# Editing a nanobody against a DUF4325 protein

The target is a DUF4325 domain-containing protein from Xanthomonadales. The site lies mostly near its N-terminus, where a loop with exposed hydrophobic side chains runs between helical segments rich in polar and charged residues.

Target sequence: MVIDFENLGMPVFTGRDRGQKARHDLKLDSLAAGEVVQVRIPEETYAVTSSYFLGLFGPSVRELGGEGFEKQFQFSGPDFILSKIPDWIQRALRDKRDIFGRAP

Starting nanobody: QVQLQESGGGLVQPGGSLRLSCAASGSISGISDMGWYRQAPGKQRELVAAIFSSGLKYYADSVKGRFTISRDNAKNTVYLQMNSLKPEDTAVYYCTARKFLETDGYWGQGTQVTVSS

Here is the predicted structure of the unmutated complex.
């Protein structure tokens, strides 16, 4: 599967709700186990924010864990965006801990 | 098929204001993003402002605080209010719209904005 950000809208990717809508319309919740996803972010992209990333990919990060997510989702694009992805993965995993952190 | 029609360009002195309009017609269902690019002679086209279906907006750093984008969904029209205009704002301004997962966007013919003293 290929996710080309050029097809997701103008080259500014902001807002959690916009990321969630993209996830729904790309049917990422139905992705087969082990299916590699190529994620292409055009070099002319002005912005990708943590909220958009978390809306689009957060559920996959929480389901797969950091290592599993990085194996299944292969990112290419501008360095100033790609360099932020590790921090966004860790943010998504902290949200997972919050969901499960209400142990007795 | 979407048609975009710009209006409101012209000649203005530095410090002046203009309001650009862009009316969308045709098969407008499914438009998610609308916005404005500009291109000065000999330069690459740049995104100036965008407005998304969620109501979120984007502005290029060079226009923040001076330009305001807005949308009238009843008229399928997007506006760019340009205040405190500078000579470096001189360009052809293009309205654009995109539908989700379509390869190409839709573009207007452009409207000239000239800021000179």
């Amino acid at each position: 599967m290929v996710i080309d950000f050029e097809n997701l809208g103008m080259p500014v990717f902001t807002g959690r709700d916009r990321g969630q809508k993209a996830r729904h319309d790309l049917k990422l919740d139905s992705l087969a186990a082990g299916e590699v996803v190529q994620v292409r972010i055009p070099e002319e992209t002005y912005a990708v924010t943590s909220s958009y990333f978390l809306g689009l990919f957060g559920p996959s990060v929480r389901e797969l864990g950091g290592e599993g997510f990085e194996k299944q989702f292969q990112f290419s694009g501008p360095d100033f965006i790609l360099s932020k992805i590790p921090d966004w993965i860790q943010r998504a995993l902290r949200d997972k801990r919050d969901i499960f952190g209400r142990a007795p | 098929q979407v048609q975009l029609q710009e209006s409101g360009g012209g000649l203005v002195q530095p410090g002046g204001s203009l309001r650009l309009s862009c009316a969308a017609s045709g098969s407008i269902s499914g438009i998610s993003d609308m916005g404005w690019y500009r291109q000065a002679p000999g330069k690459q086209r740049e995104l100036v402002a965008a407005i998304f279906s969620s109501g979120l907006k984007y502005y290029a750093d060079s226009v923040k605080g001076r330009f305001t984008i807005s949308r009238d969904n009843a008229k399928n029209t997007v506006y760019l209010q340009m205040n405190s205009l500078k000579p470096e704002d001189t360009a052809v301004y293009y309205c654009t719209a995109r539908k989700f997962l379509e390869t190409d966007g839709y573009w207007g013919q452009g409207t000239q904005v000239t800021v000179s003293s």

All the structures and binding changes here are computed predictions, not measurements. Numbering is sequential along each chain and follows no antibody scheme.

In the starting model, the target loop carrying M10, P11 and V12 meets binder D33 in CDR1, F52 and Y58 in CDR2, T96 and R98 in CDR3, and framework residue L47. Binder D33 and F52 also reach target R18, and L47 reaches target Y46. Further along CDR3, F100 and L101 lie against the target's helical segments. This nanobody is the first working design, and a mutant replaces the working design only by scoring above it.

1. Y58R, in CDR2, scores far below the working design. The tyrosine rests against target V12, and with arginine the nanobody can no longer be placed with confidence. A valine offers nothing to a positive charge, so the likely cost is the loss of a broad ring over a hydrophobic spot.

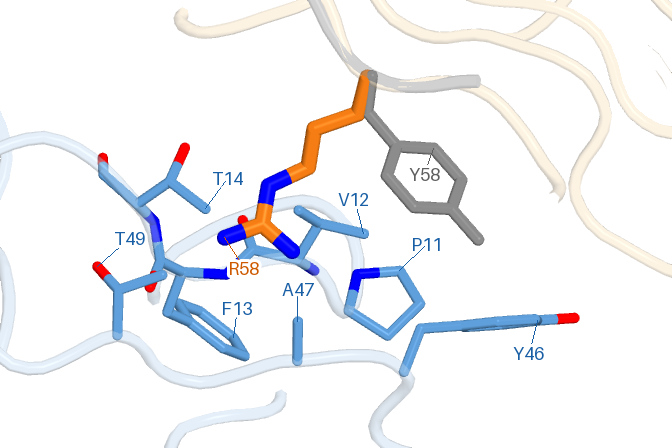
Y58R laid onto the earlier pose, with the old side chain in gray, the new one in orange, and target residues including P11, V12 and Y46 in blue. Only one of the repeated predictions is pictured each time, with dashes for its possible hydrogen bonds; only those that persist from model to model count as bonds in the text.

2. With G35N+F100R, in CDR1 and CDR3, predicted affinity decreases sharply. Binder G35 only grazes target M10, while F100 lies against target L8, A22 and D25. The mutant has no reliable pose. Arginine might pair with D25 but seems a poor match for the leucine and alanine, and asparagine may crowd M10. Either edit could be responsible.

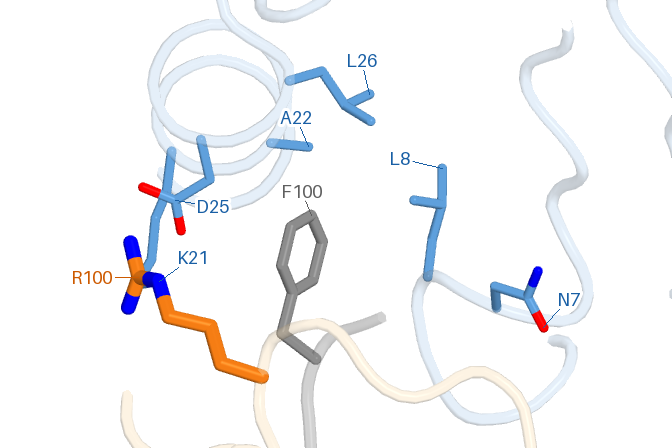
F100R overlaid on the earlier pose, near target L8, A22 and D25.

3. F52V, in CDR2, is predicted to diminish binding. The phenylalanine spans target V12 and R18, whereas valine reaches only R18. Binder L47 also loses its contact with target P11. Valine is still hydrophobic, which suggests that this position also needs the reach and flat face of a ring.

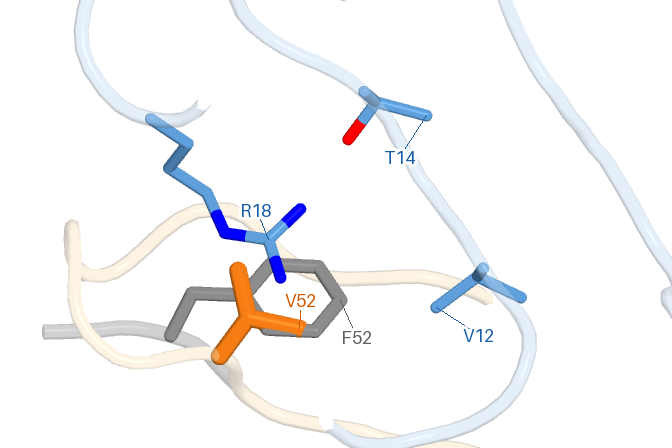
F52V with target V12, T14 and R18.

4. L101G, in CDR3, scores far below the working design. The leucine makes a backbone-to-backbone hydrogen bond with target N7, and the mutant gives no trustworthy complex. Glycine could make the same bond, so the contact alone does not explain the result. Perhaps the leucine helps CDR3 hold the shape that presents its backbone to the target.

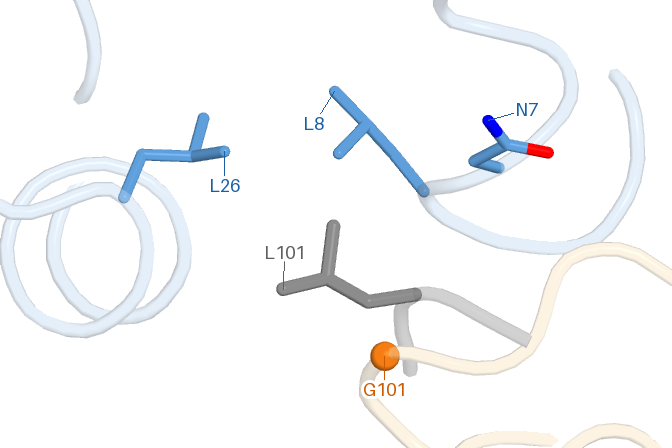
L101G on the earlier pose, beside target N7, L8 and L26.

5. D33N, in CDR1, brings a large decrease in predicted affinity. The aspartate forms a salt bridge with target R18, touches target M10 and hydrogen-bonds to its backbone. With asparagine, the binding mode becomes uncertain. The two side chains are nearly the same size and shape, so the negative charge is probably what matters.

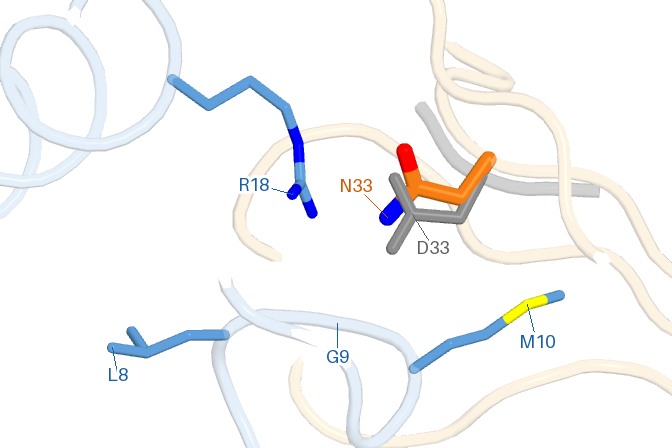
D33N superimposed on the earlier pose, with target G9, M10 and R18.

6. Y58P is predicted to diminish binding greatly. Where tyrosine covered target V12, there is now no dependable model of the interface. Proline lacks the projecting aromatic ring, just as arginine did, and its constrained backbone may also distort this end of CDR2.

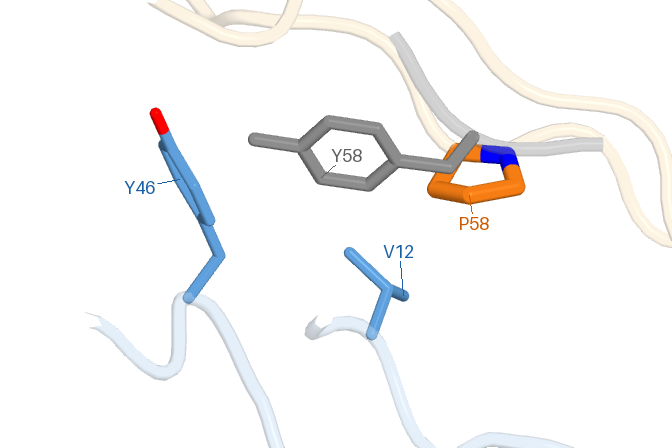
Y58P on the earlier pose, next to target V12 and Y46.

7. G35L+L101S scores below the working design. Binder G35 just brushes target M10, and L101 pairs its backbone with target N7, but the mutant's placement is too uncertain to assign new contacts. Leucine may be too bulky at position 35, or serine may support CDR3 less well. The two effects cannot be separated here.

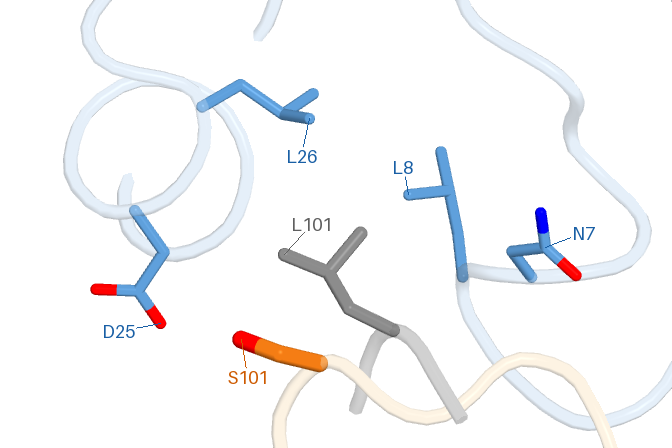
L101S laid onto the earlier pose, near target N7, L8, D25 and L26.

8. S54Y, in CDR2, scores far above the working design. The serine hardly reaches target R18, whereas tyrosine lies against both D17 and R18, and binder L56 now meets R18 as well. Charged residues offer packing surface too, through their methylene groups and arginine's flat guanidinium, and the ring probably takes advantage of it. S54Y is carried forward into the working design.

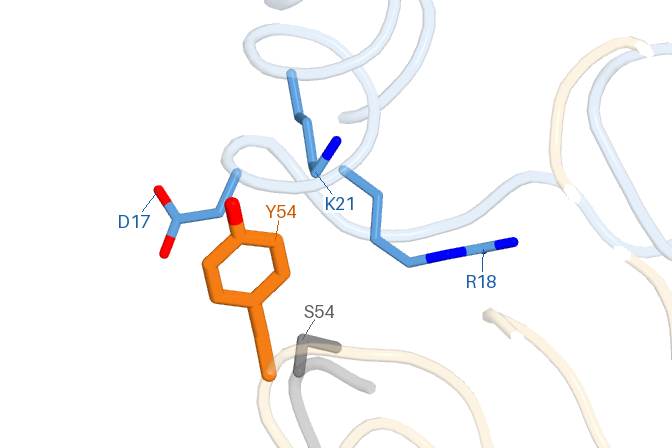
S54Y with target D17, R18 and K21.

9. With Y58L, predicted affinity decreases steeply relative to the new working design. Leucine ought to suit target V12, the tyrosine's partner, yet no convincing pose emerges. Taken with the arginine and proline mutants, this suggests that position 58 depends on the size or shape of tyrosine and that hydrophobicity alone is not enough.

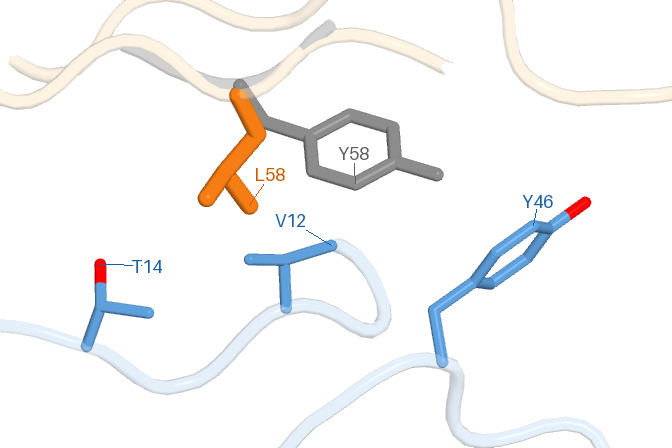
Y58L overlaid on the earlier pose, beside target V12, T14 and Y46.

10. F52R is predicted to diminish binding severely. In the working design, the phenylalanine sits among target M10, V12 and R18, and the mutant cannot be positioned reliably. Arginine has the length that valine lacked, but it would bring a positive charge close to R18 and two hydrophobic side chains, a plausible reason for the loss.

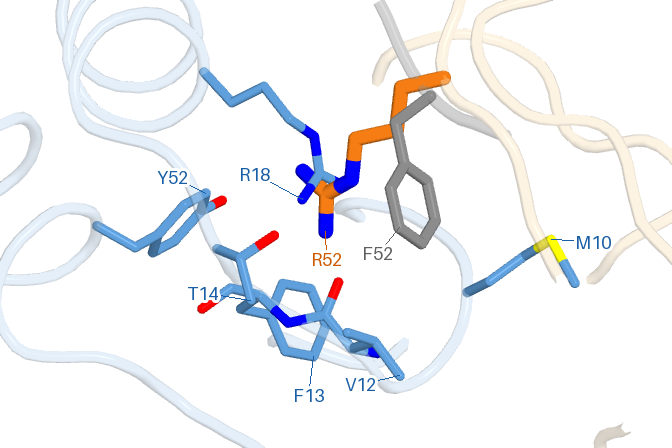
F52R on the earlier pose, among target residues including M10, V12 and R18.

11. Y54R+F100W scores far below the working design. It replaces both the ring on target D17 and R18 and the ring on target L8, A22 and D25, leaving the interface unresolved. Arginine at 54 could be repelled by R18 despite the neighboring aspartate, and tryptophan could be too large at 100. Neither edit can be blamed individually.

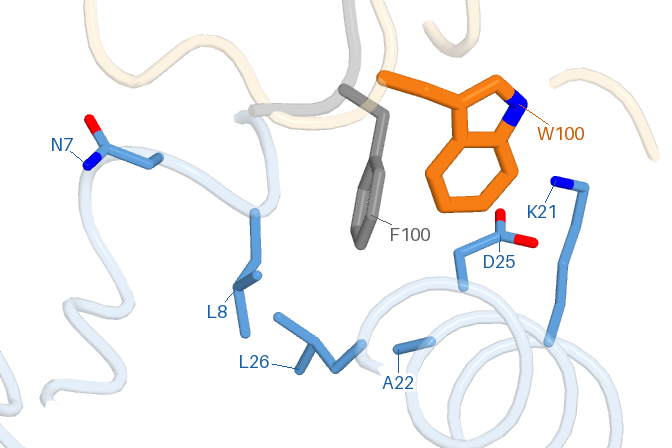
F100W superimposed on the earlier pose, near target L8, A22 and D25.

12. G35H, in CDR1, greatly decreases predicted affinity. The glycine makes only glancing contact with target M10, and the histidine mutant yields no credible pose. Here position 35 changes alone, and the result suggests that glycine is useful for the room it leaves, either for M10 or for neighboring binder side chains.

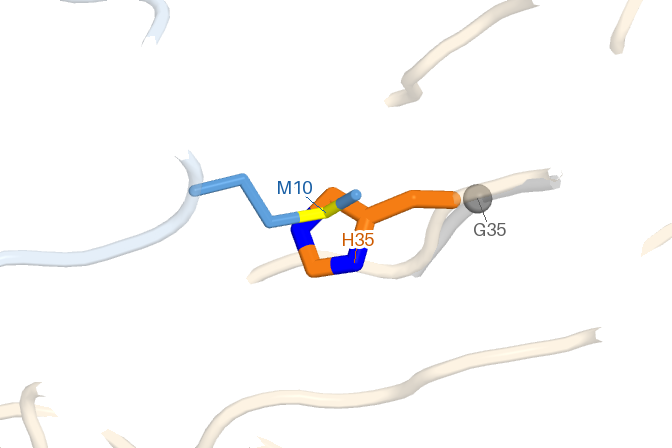
G35H laid onto the earlier pose, next to target M10.

13. F100Y scores below the working design. The ring keeps its contacts with target L8 and D25 but loses A22. Binder R98 gains a hydrogen bond to the backbone of target G9, which evidently does not compensate. The only chemical addition is a hydroxyl, so the patch around A22 appears to prefer an unsubstituted, nonpolar ring.

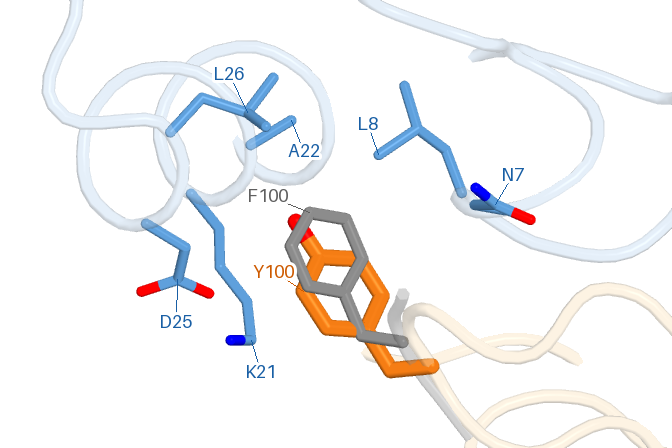
F100Y with target residues including L8, A22 and D25.

14. R98K+T103R, both in CDR3, is predicted to boost binding. The threonine only skims target E6 and N7, whereas arginine forms salt bridges with target D4 and E6, lies against E6 and makes a backbone hydrogen bond to N7. At position 98, lysine keeps the hydrogen bond to the backbone of target E6 and the packing against G9, adds a bond to the G9 backbone and gives up contact with M10. Pairing with the acidic patch is an attractive explanation, but neither edit is tested alone. Both join the working design.

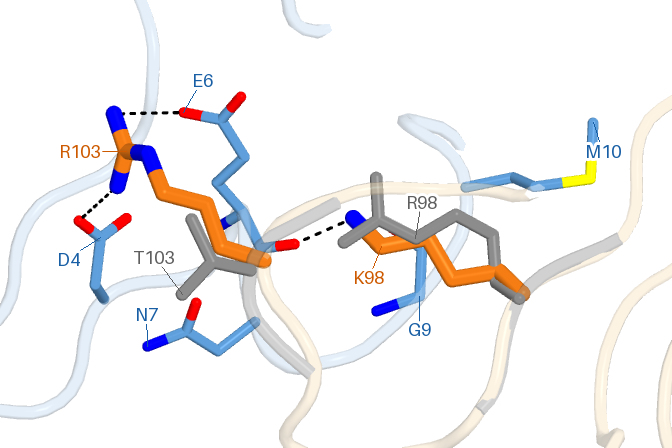
R98K+T103R with target D4, E6, N7, G9 and M10.

15. With D33P+L56N, in CDR1 and CDR2, predicted affinity decreases by a wide margin. Both original residues engage target R18, the aspartate through its salt bridge and the leucine through packing. The mutant's contacts cannot be read with confidence. Proline could supply neither the charge nor the side-chain hydrogen bond to target M10, which fits the D33N result, though L56N may contribute too.

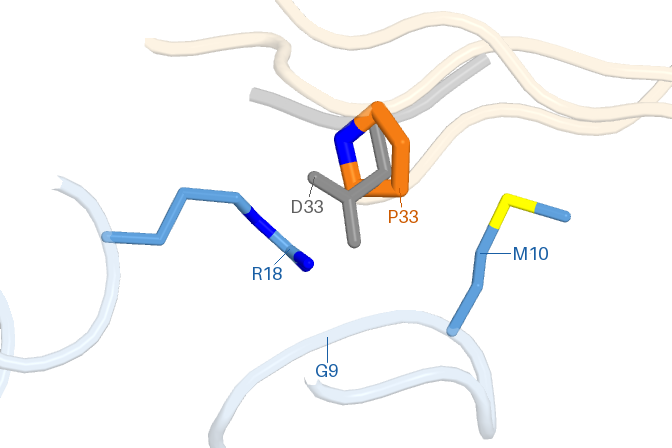
D33P on the earlier pose, beside target G9, M10 and R18.

16. G35M+R103H scores far below the working design. Binder G35 sits at the edge of target M10, R103 pairs with target D4 and E6, and the mutant has no well-defined binding mode. Histidine is shorter than arginine and mostly neutral, so it would probably lose those salt bridges. Methionine, like the other replacements at 35, may fill space that needs to stay open. Either or both could account for the drop.

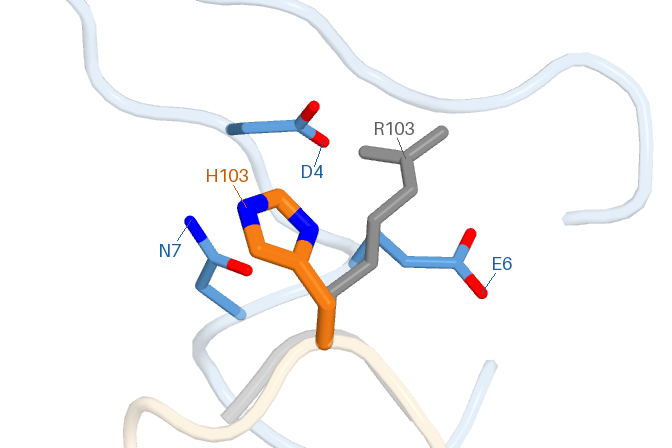
R103H with target D4, E6 and N7.

17. Y54N is predicted to diminish binding. Asparagine still touches target D17 and R18 and even adds a hydrogen bond to D17. Nearby, binder L56 shifts from target R18 to T14, and binder Y58 picks up target Y46. The new contacts seem to be worth less than having a broad ring and L56 together against R18, perhaps because an exposed hydrogen bond must compete with water.

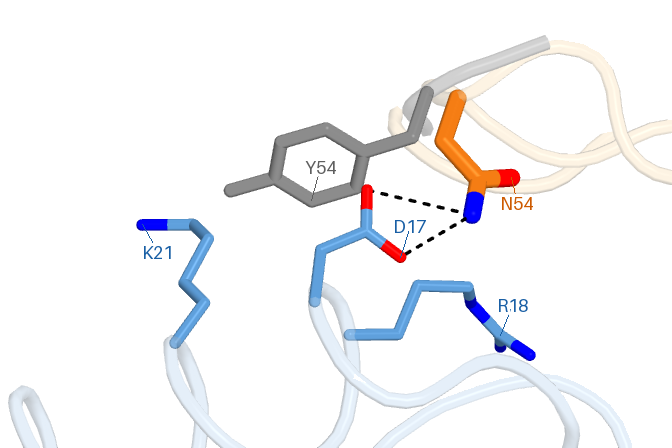
Y54N with target D17, R18 and K21.

The best design overall is S54Y+R98K+T103R. It scores far above the starting nanobody, and its interface is predicted with confidence.

Final nanobody: QVQLQESGGGLVQPGGSLRLSCAASGSISGISDMGWYRQAPGKQRELVAAIFSYGLKYYADSVKGRFTISRDNAKNTVYLQMNSLKPEDTAVYYCTAKKFLERDGYWGQGTQVTVSS

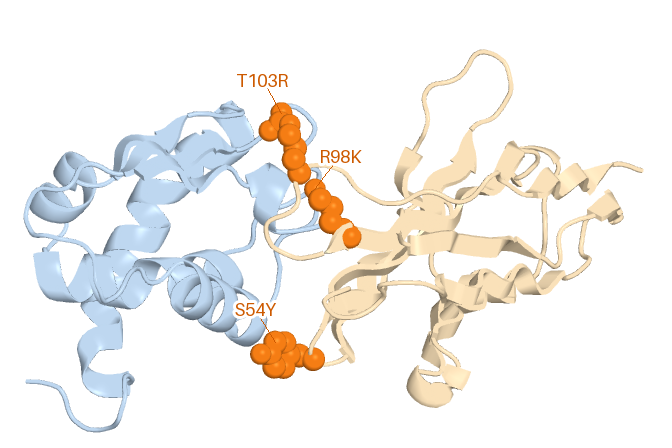
The final complex, with the target in pale blue, the binder in pale orange, and the side chains from S54Y+R98K+T103R as orange spheres.

The predictions favor a binder that surrounds target R18, with a negative charge at position 33, aromatic rings at 52 and 54, and L56 alongside. Over the target's hydrophobic loop, they favor F52 and Y58 against V12 and glycine at 35 near M10, which binder A50 and T96 also contact. In CDR3, the preferred arrangement has phenylalanine at 100 against target L8 and A22, and leucine at 101 with its backbone paired to target N7. Lysine at 98 and arginine at 103 are favored as a pair, the first bonding to the target backbone and the second to the acidic D4 and E6.

The changes to avoid, by the same predictions, are neutralizing binder D33, adding bulk at 35, putting glycine at 101, adding a hydroxyl to F100, and trading the rings at 52, 54 or 58 for smaller or positively charged side chains.